Ranking variants of a minibinder against a plasmid stabilization protein

The target is a plasmid stabilization system protein from Rhizobiaceae, or possibly one domain of it: MKHYIVRLSPEAESDLLRIYAFISEKSASREVGRRYVDRITGFLASFETFPERGTVRSDIRDGLRIIGFENRVSVAFIVDDDNVVVLRIAYGGQQIEFGEH

The starting design is a 90-residue minibinder: MRKRRMTLEEIREFLKDTGMGKAYADDPKAQLELLEDALEAAEKEGAEGFAMVIDENGKRLSDEPGTEEEKENLIKVYKELIEEARKKLQ

The site on the target is mostly helical. It offers hydrophobic side chains (F22, I23, V32, Y36), positive charges (K26, R30, R35, R39) and negative charges (E25, E31). The small residues S27, A28 and S29 run from a helix into a loop, and strands contribute R72 and Y91.

All structures and outcomes here come from computer predictions of the interface, not from measurements. Each trial is compared with the baseline, the best design so far. The starting design cannot be placed on the target with confidence, so its contacts are unknown.

Trial 1. L74V shortens a leucine in the binder's fourth helix. The predicted interaction loses strength against the baseline, so L74 stays. The variant has no reliable placement either, and contacts cannot explain the loss.

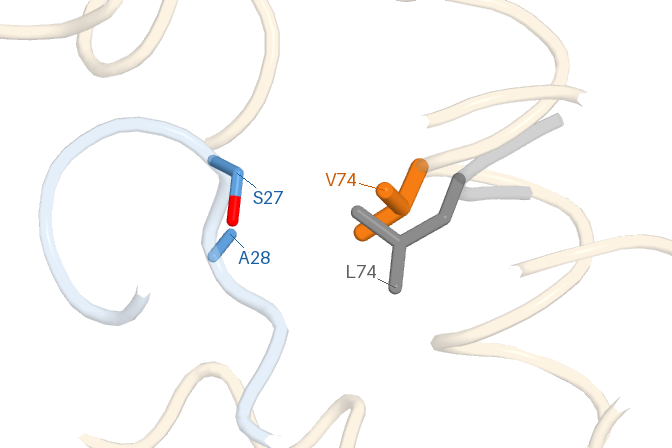
Binder edit L74V near target S27 and A28, with the old side chain in gray, the new one in orange and target residues in blue. Here and below, any dashes link polar atoms that lie close in one sampled model; the discussion ignores those that don't recur across predictions.

Trial 2. L34I moves the branch point of a side chain in the binder's third helix. It is expected to leave affinity about the same and is not kept. I34 rests against target Y36, a hydrophobic contact that brings no evident advantage.

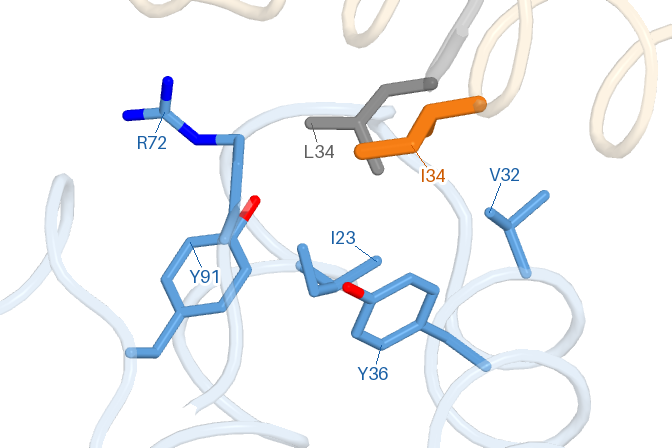
Binder edit L34I with target I23, V32, Y36, R72 and Y91.

Trial 3. E40V replaces an acid in the same helix with a small hydrophobic residue. In the model, the binder holds the target about as firmly, and E40 stays. Its placement remains uncertain, so this says little about the position.

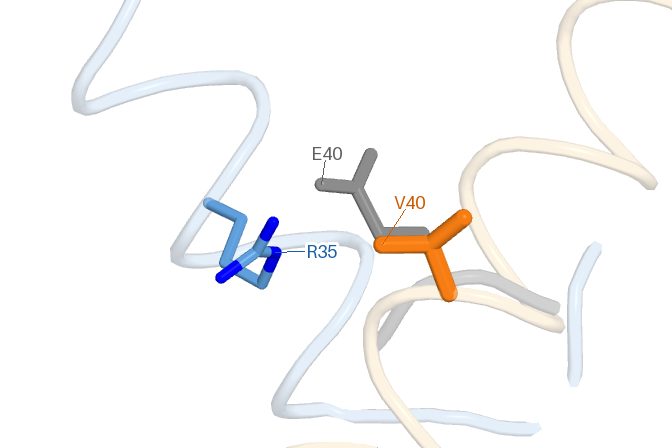
Binder edit E40V beside target R35.

Trial 4. L15A trims a leucine in the first helix to a methyl group. The modelled binder appears to bind less tightly, and the edit is dropped. There is no dependable pose to inspect, though lost hydrophobic packing is a plausible cause.

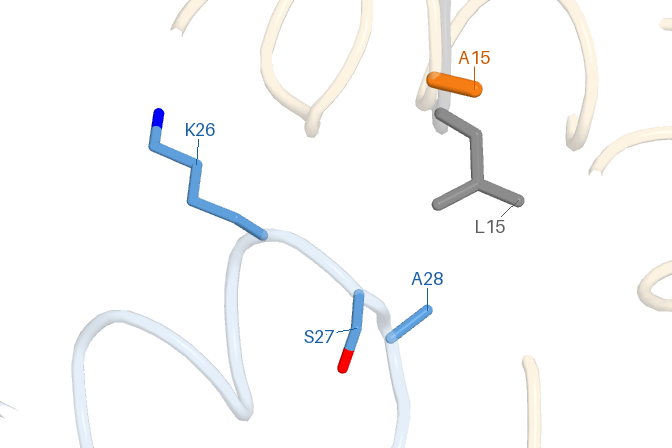
Binder edit L15A near target K26, S27 and A28.

Trial 5. T18E puts glutamate in place of a threonine in the first helix. It is predicted to strengthen binding, and this variant becomes the baseline. The binder now has a defined pose, with a backbone hydrogen bond linking E18 to target K26. No salt bridge appears there, so the benefit may come from glutamate suiting a helix better than β-branched threonine does.

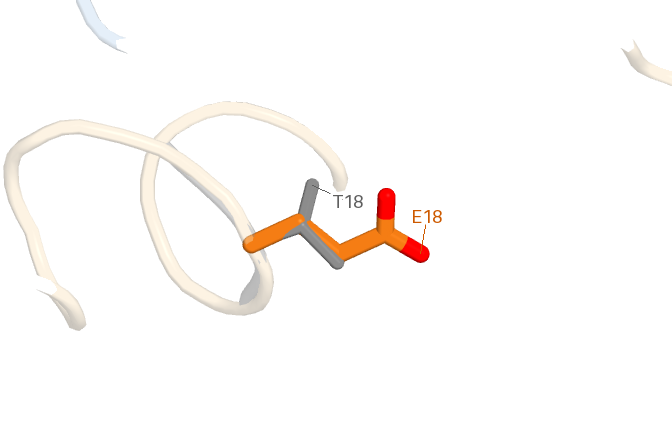
Binder edit T18E, with no target residue close enough to draw.

Trial 6. D37E lengthens a third-helix acid that forms a salt bridge with target R39, while F50Y adds a hydroxyl to a loop residue lying against target S29 and E31. The computed interaction gains a great deal of strength, and both edits are carried forward. E37 keeps the bridge, and Y50 only grazes target A28 and S29. Elsewhere, binder D26 pairs with target R72, binder A41 meets target E31, and binder Y78 hydrogen-bonds to the backbone of target A28. Binder F14, A30 and L34 lose their respective contacts with target A28, R72 and I23. The binder seems to settle into a better fit, but neither edit can be credited alone.

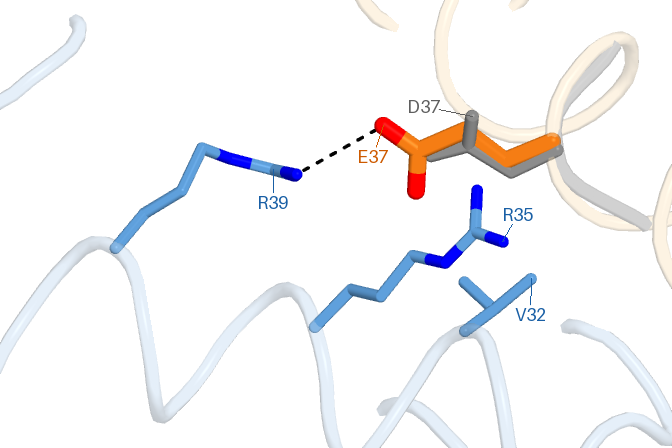
Binder edit D37E with target V32, R35 and R39, the old binder laid onto the new pose.

Trial 7. G19E gives a charged side chain to a loop glycine that lightly brushes target K26. It is expected to lower affinity sharply, so G19 stays. E19 reaches target F22 and binder E37 leans on target R35, but binder E18 and M20 lose their backbone hydrogen bonds with target K26, and binder F14 loses its packing against target E25. Glycine probably permits a backbone shape that those bonds need.

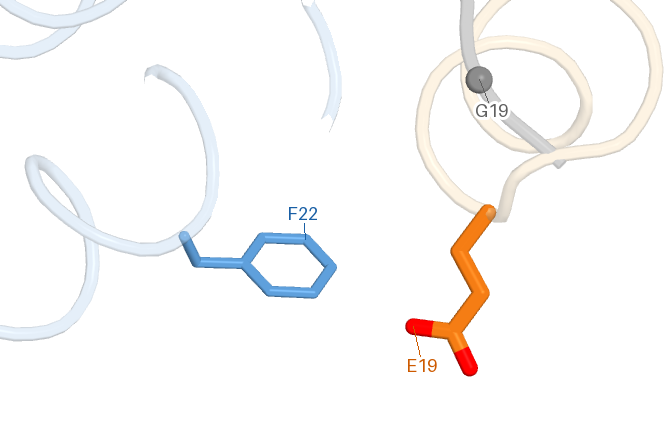
Binder edit G19E beside target F22, the old binder laid onto the new pose.

Trial 8. L74W puts a large ring system where leucine sits against target A28. The binder is predicted to hold the target far less firmly, and the edit is discarded. The variant can no longer be placed reliably. Since smaller valine also fares worse, this position seems to need leucine's particular size and shape.

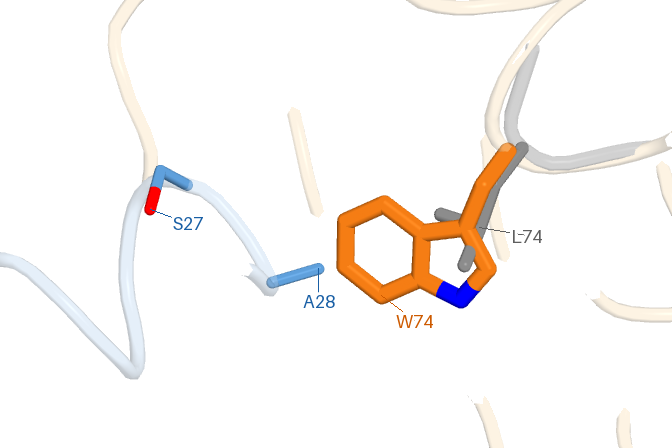
Binder edit L74W near target S27 and A28, the variant laid onto the earlier design's pose.

Trial 9. Y24F removes the hydroxyl from a second-helix tyrosine that lies against target R72 and Y91 and hydrogen-bonds to the latter. In the prediction, the binder appears to bind more tightly, and the edit joins the baseline. F24 gives up the hydrogen bond, keeps both packing contacts and adds target I23. A nonpolar ring may nestle better here, since burying a hydroxyl can cost more than its hydrogen bond repays.

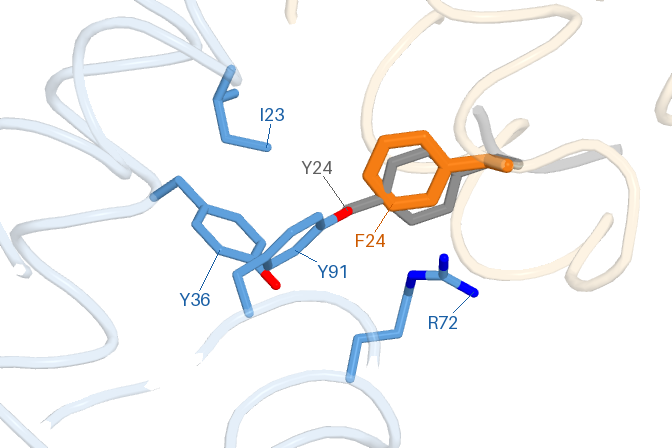
Binder edit Y24F among target I23, Y36, R72 and Y91.

Trial 10. D27N neutralizes a loop residue at the fringe of target R72, and E40G removes a side chain that forms a salt bridge with target R35. Together they are predicted to weaken binding, and neither is kept. N27 remains peripheral, while G40 makes no lasting contact. The lost bridge and glycine's poor fit in a helix are plausible causes. However, the edits are not tested separately, and removing the same charge with E40V makes little difference in the starting design.

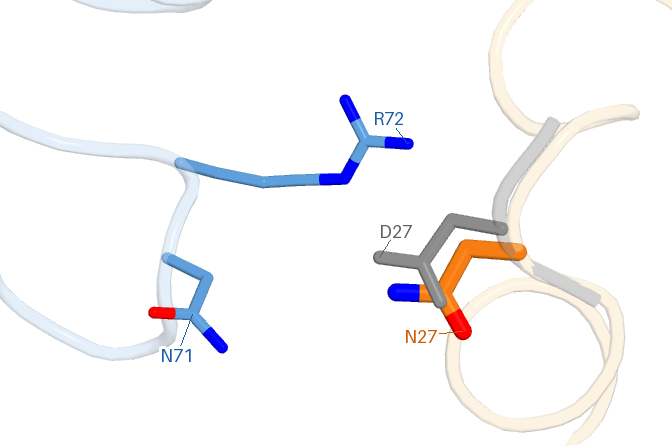
Binder edit D27N near target N71 and R72.

Trial 11. Y50L and M52A shrink two loop residues, the first skimming target A28 and S29 and the second pressing on A28. The modelled interaction loses strength, so the baseline stands. L50 only brushes target A28 and R30, and A52 has no stable contact. New backbone hydrogen bonds join binder E48 and G49 to target R30, and binder A51 to target A28. Meanwhile, binder L34 leaves target V32, and binder Y78 loses its bond to target A28. The new bonds apparently do not make up for these losses.

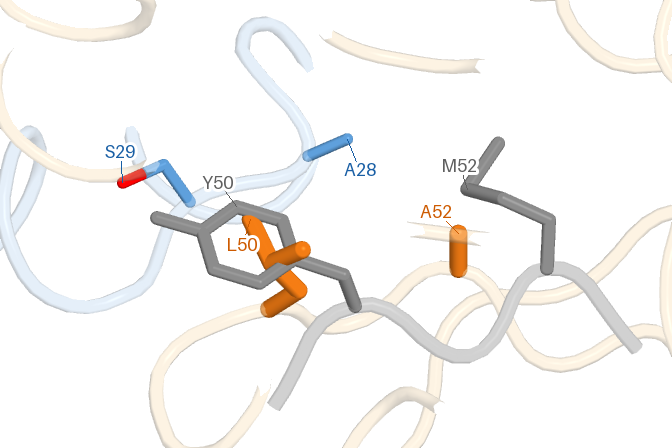
Binder edits Y50L and M52A with target A28 and S29.

Trial 12. A23P introduces proline into the second helix, where alanine rests on target K26. It is expected to leave affinity essentially intact and is not adopted. P23 makes only a glancing contact with target R72, but binder F24 now reaches target K26, which may compensate.

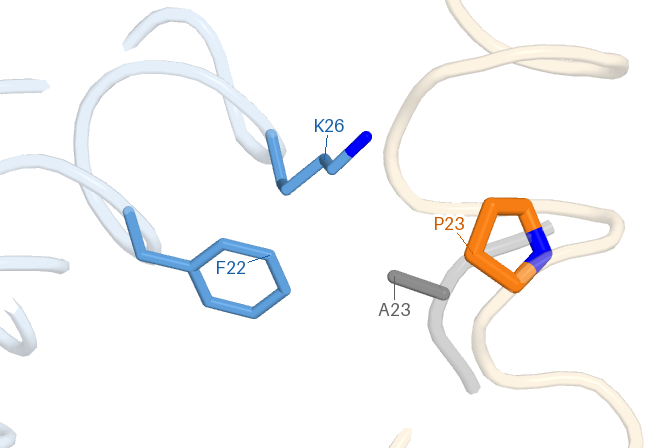
Binder edit A23P near target F22 and K26.

Trial 13. Y78L replaces a fourth-helix tyrosine that hydrogen-bonds to the backbone of target S27 and A28. In the model, the binder holds the target much less firmly, so Y78 stays. L78 finds no consistent partner, binder L34 parts from target V32, and binder R60 loses its salt bridge with target E25. Tyrosine's reach and hydroxyl probably anchor the surrounding interface, and leucine supplies neither.

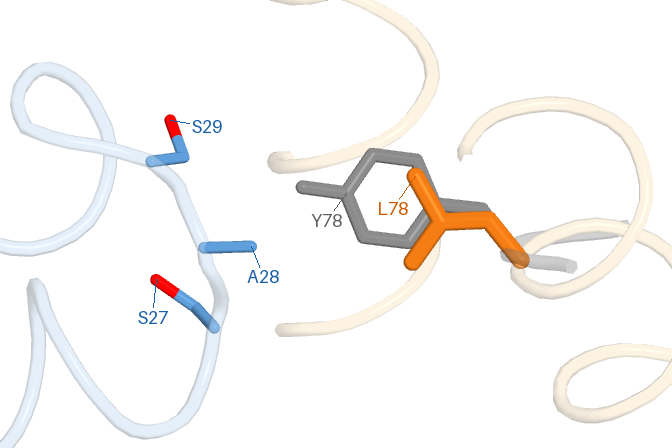
Binder edit Y78L with target S27, A28 and S29.

Trial 14. D17N removes the charge from a first-helix residue that has no regular contact with the target. The modelled binder appears to bind about as tightly, and the baseline is unchanged. N17 also stays clear of the target, which likely explains the tolerance.

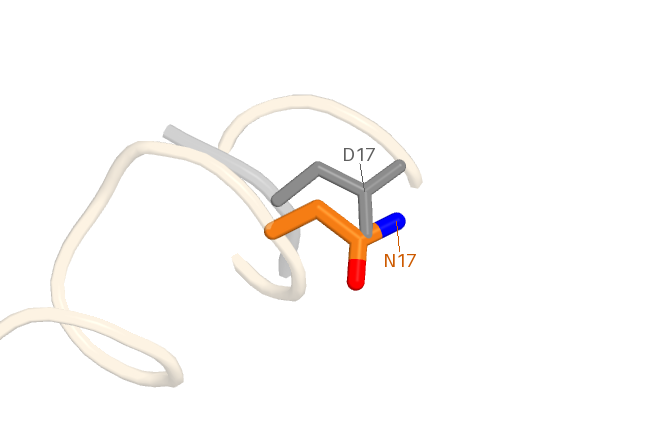
Binder edit D17N, with no target residue near enough to show.

Trial 15. F14Y adds a hydroxyl to a first-helix ring that grazes target E25, and A41E places an acid where a third-helix alanine touches target E31. The pair is predicted to weaken binding and is set aside. Y14 hydrogen-bonds to the backbone of target E25, E41 forms a salt bridge with target R35, and binder S62 gains a backbone hydrogen bond with target R30. But E41 also crowds the like-charged E31, and binder R60 loses its bridge to E25. These costs may outweigh the gains, though each edit's share is unknown.

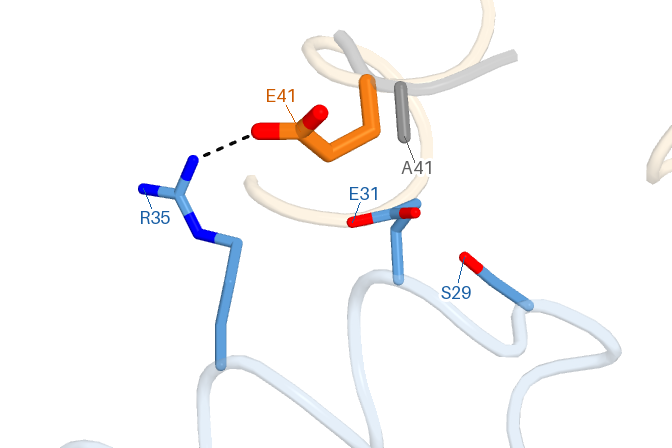
Binder edit A41E with target S29, E31 and R35.

Trial 16. A38S adds a hydroxyl to a third-helix alanine in light contact with target S27, S29 and V32. The predicted interaction loses strength, and A38 stays. S38 still skims S27 and V32, and binder Y50 settles against target S29, but binder L34 loses its packing with target V32. A polar group may be poorly accommodated beside this hydrophobic contact.

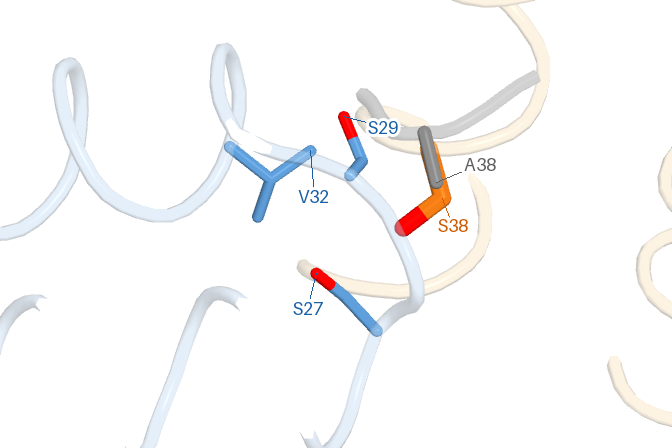
Binder edit A38S near target S27, S29 and V32.

The best design overall carries T18E, Y24F, D37E and F50Y. It has a confidently modelled interface and is predicted to bind far better than the start.

Its sequence is: MRKRRMTLEEIREFLKDEGMGKAFADDPKAQLELLEEALEAAEKEGAEGYAMVIDENGKRLSDEPGTEEEKENLIKVYKELIEEARKKLQ

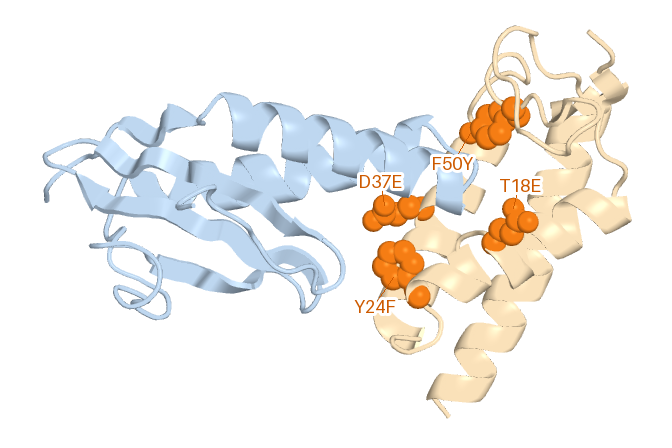
The whole final complex, with the target in pale blue, the binder in pale orange and the side chains that differ from the start as orange spheres.

The predictions favor a binder that grips the target from K26 to A28, backbone included. Binder E18 and M20 make backbone hydrogen bonds with target K26, apparently helped by glycine at 19, and tyrosine at 78 bonds to the backbone of target S27 and A28. Medium-sized hydrophobic side chains on the binder (L15, M20, M52 and L74) enclose this stretch. Nearby, phenylalanine at 24 suits target I23, R72 and Y91, while leucine at 34 and a small alanine at 38 suit target V32.

Complementary charges complete the favored interface: binder D26, E37 and E40 pair with target R72, R39 and R35 respectively, and binder R60 with target E25. Binder positions 17 and 23 tolerate the edits tried. The predictions argue against glutamate at 19, shrinking L15, resizing L74, replacing Y78 with leucine or adding a hydroxyl at 24 or 38. With less certainty, since these edits come in pairs, they also argue against trimming E40 or M52 and against an acid at 41 facing target E31.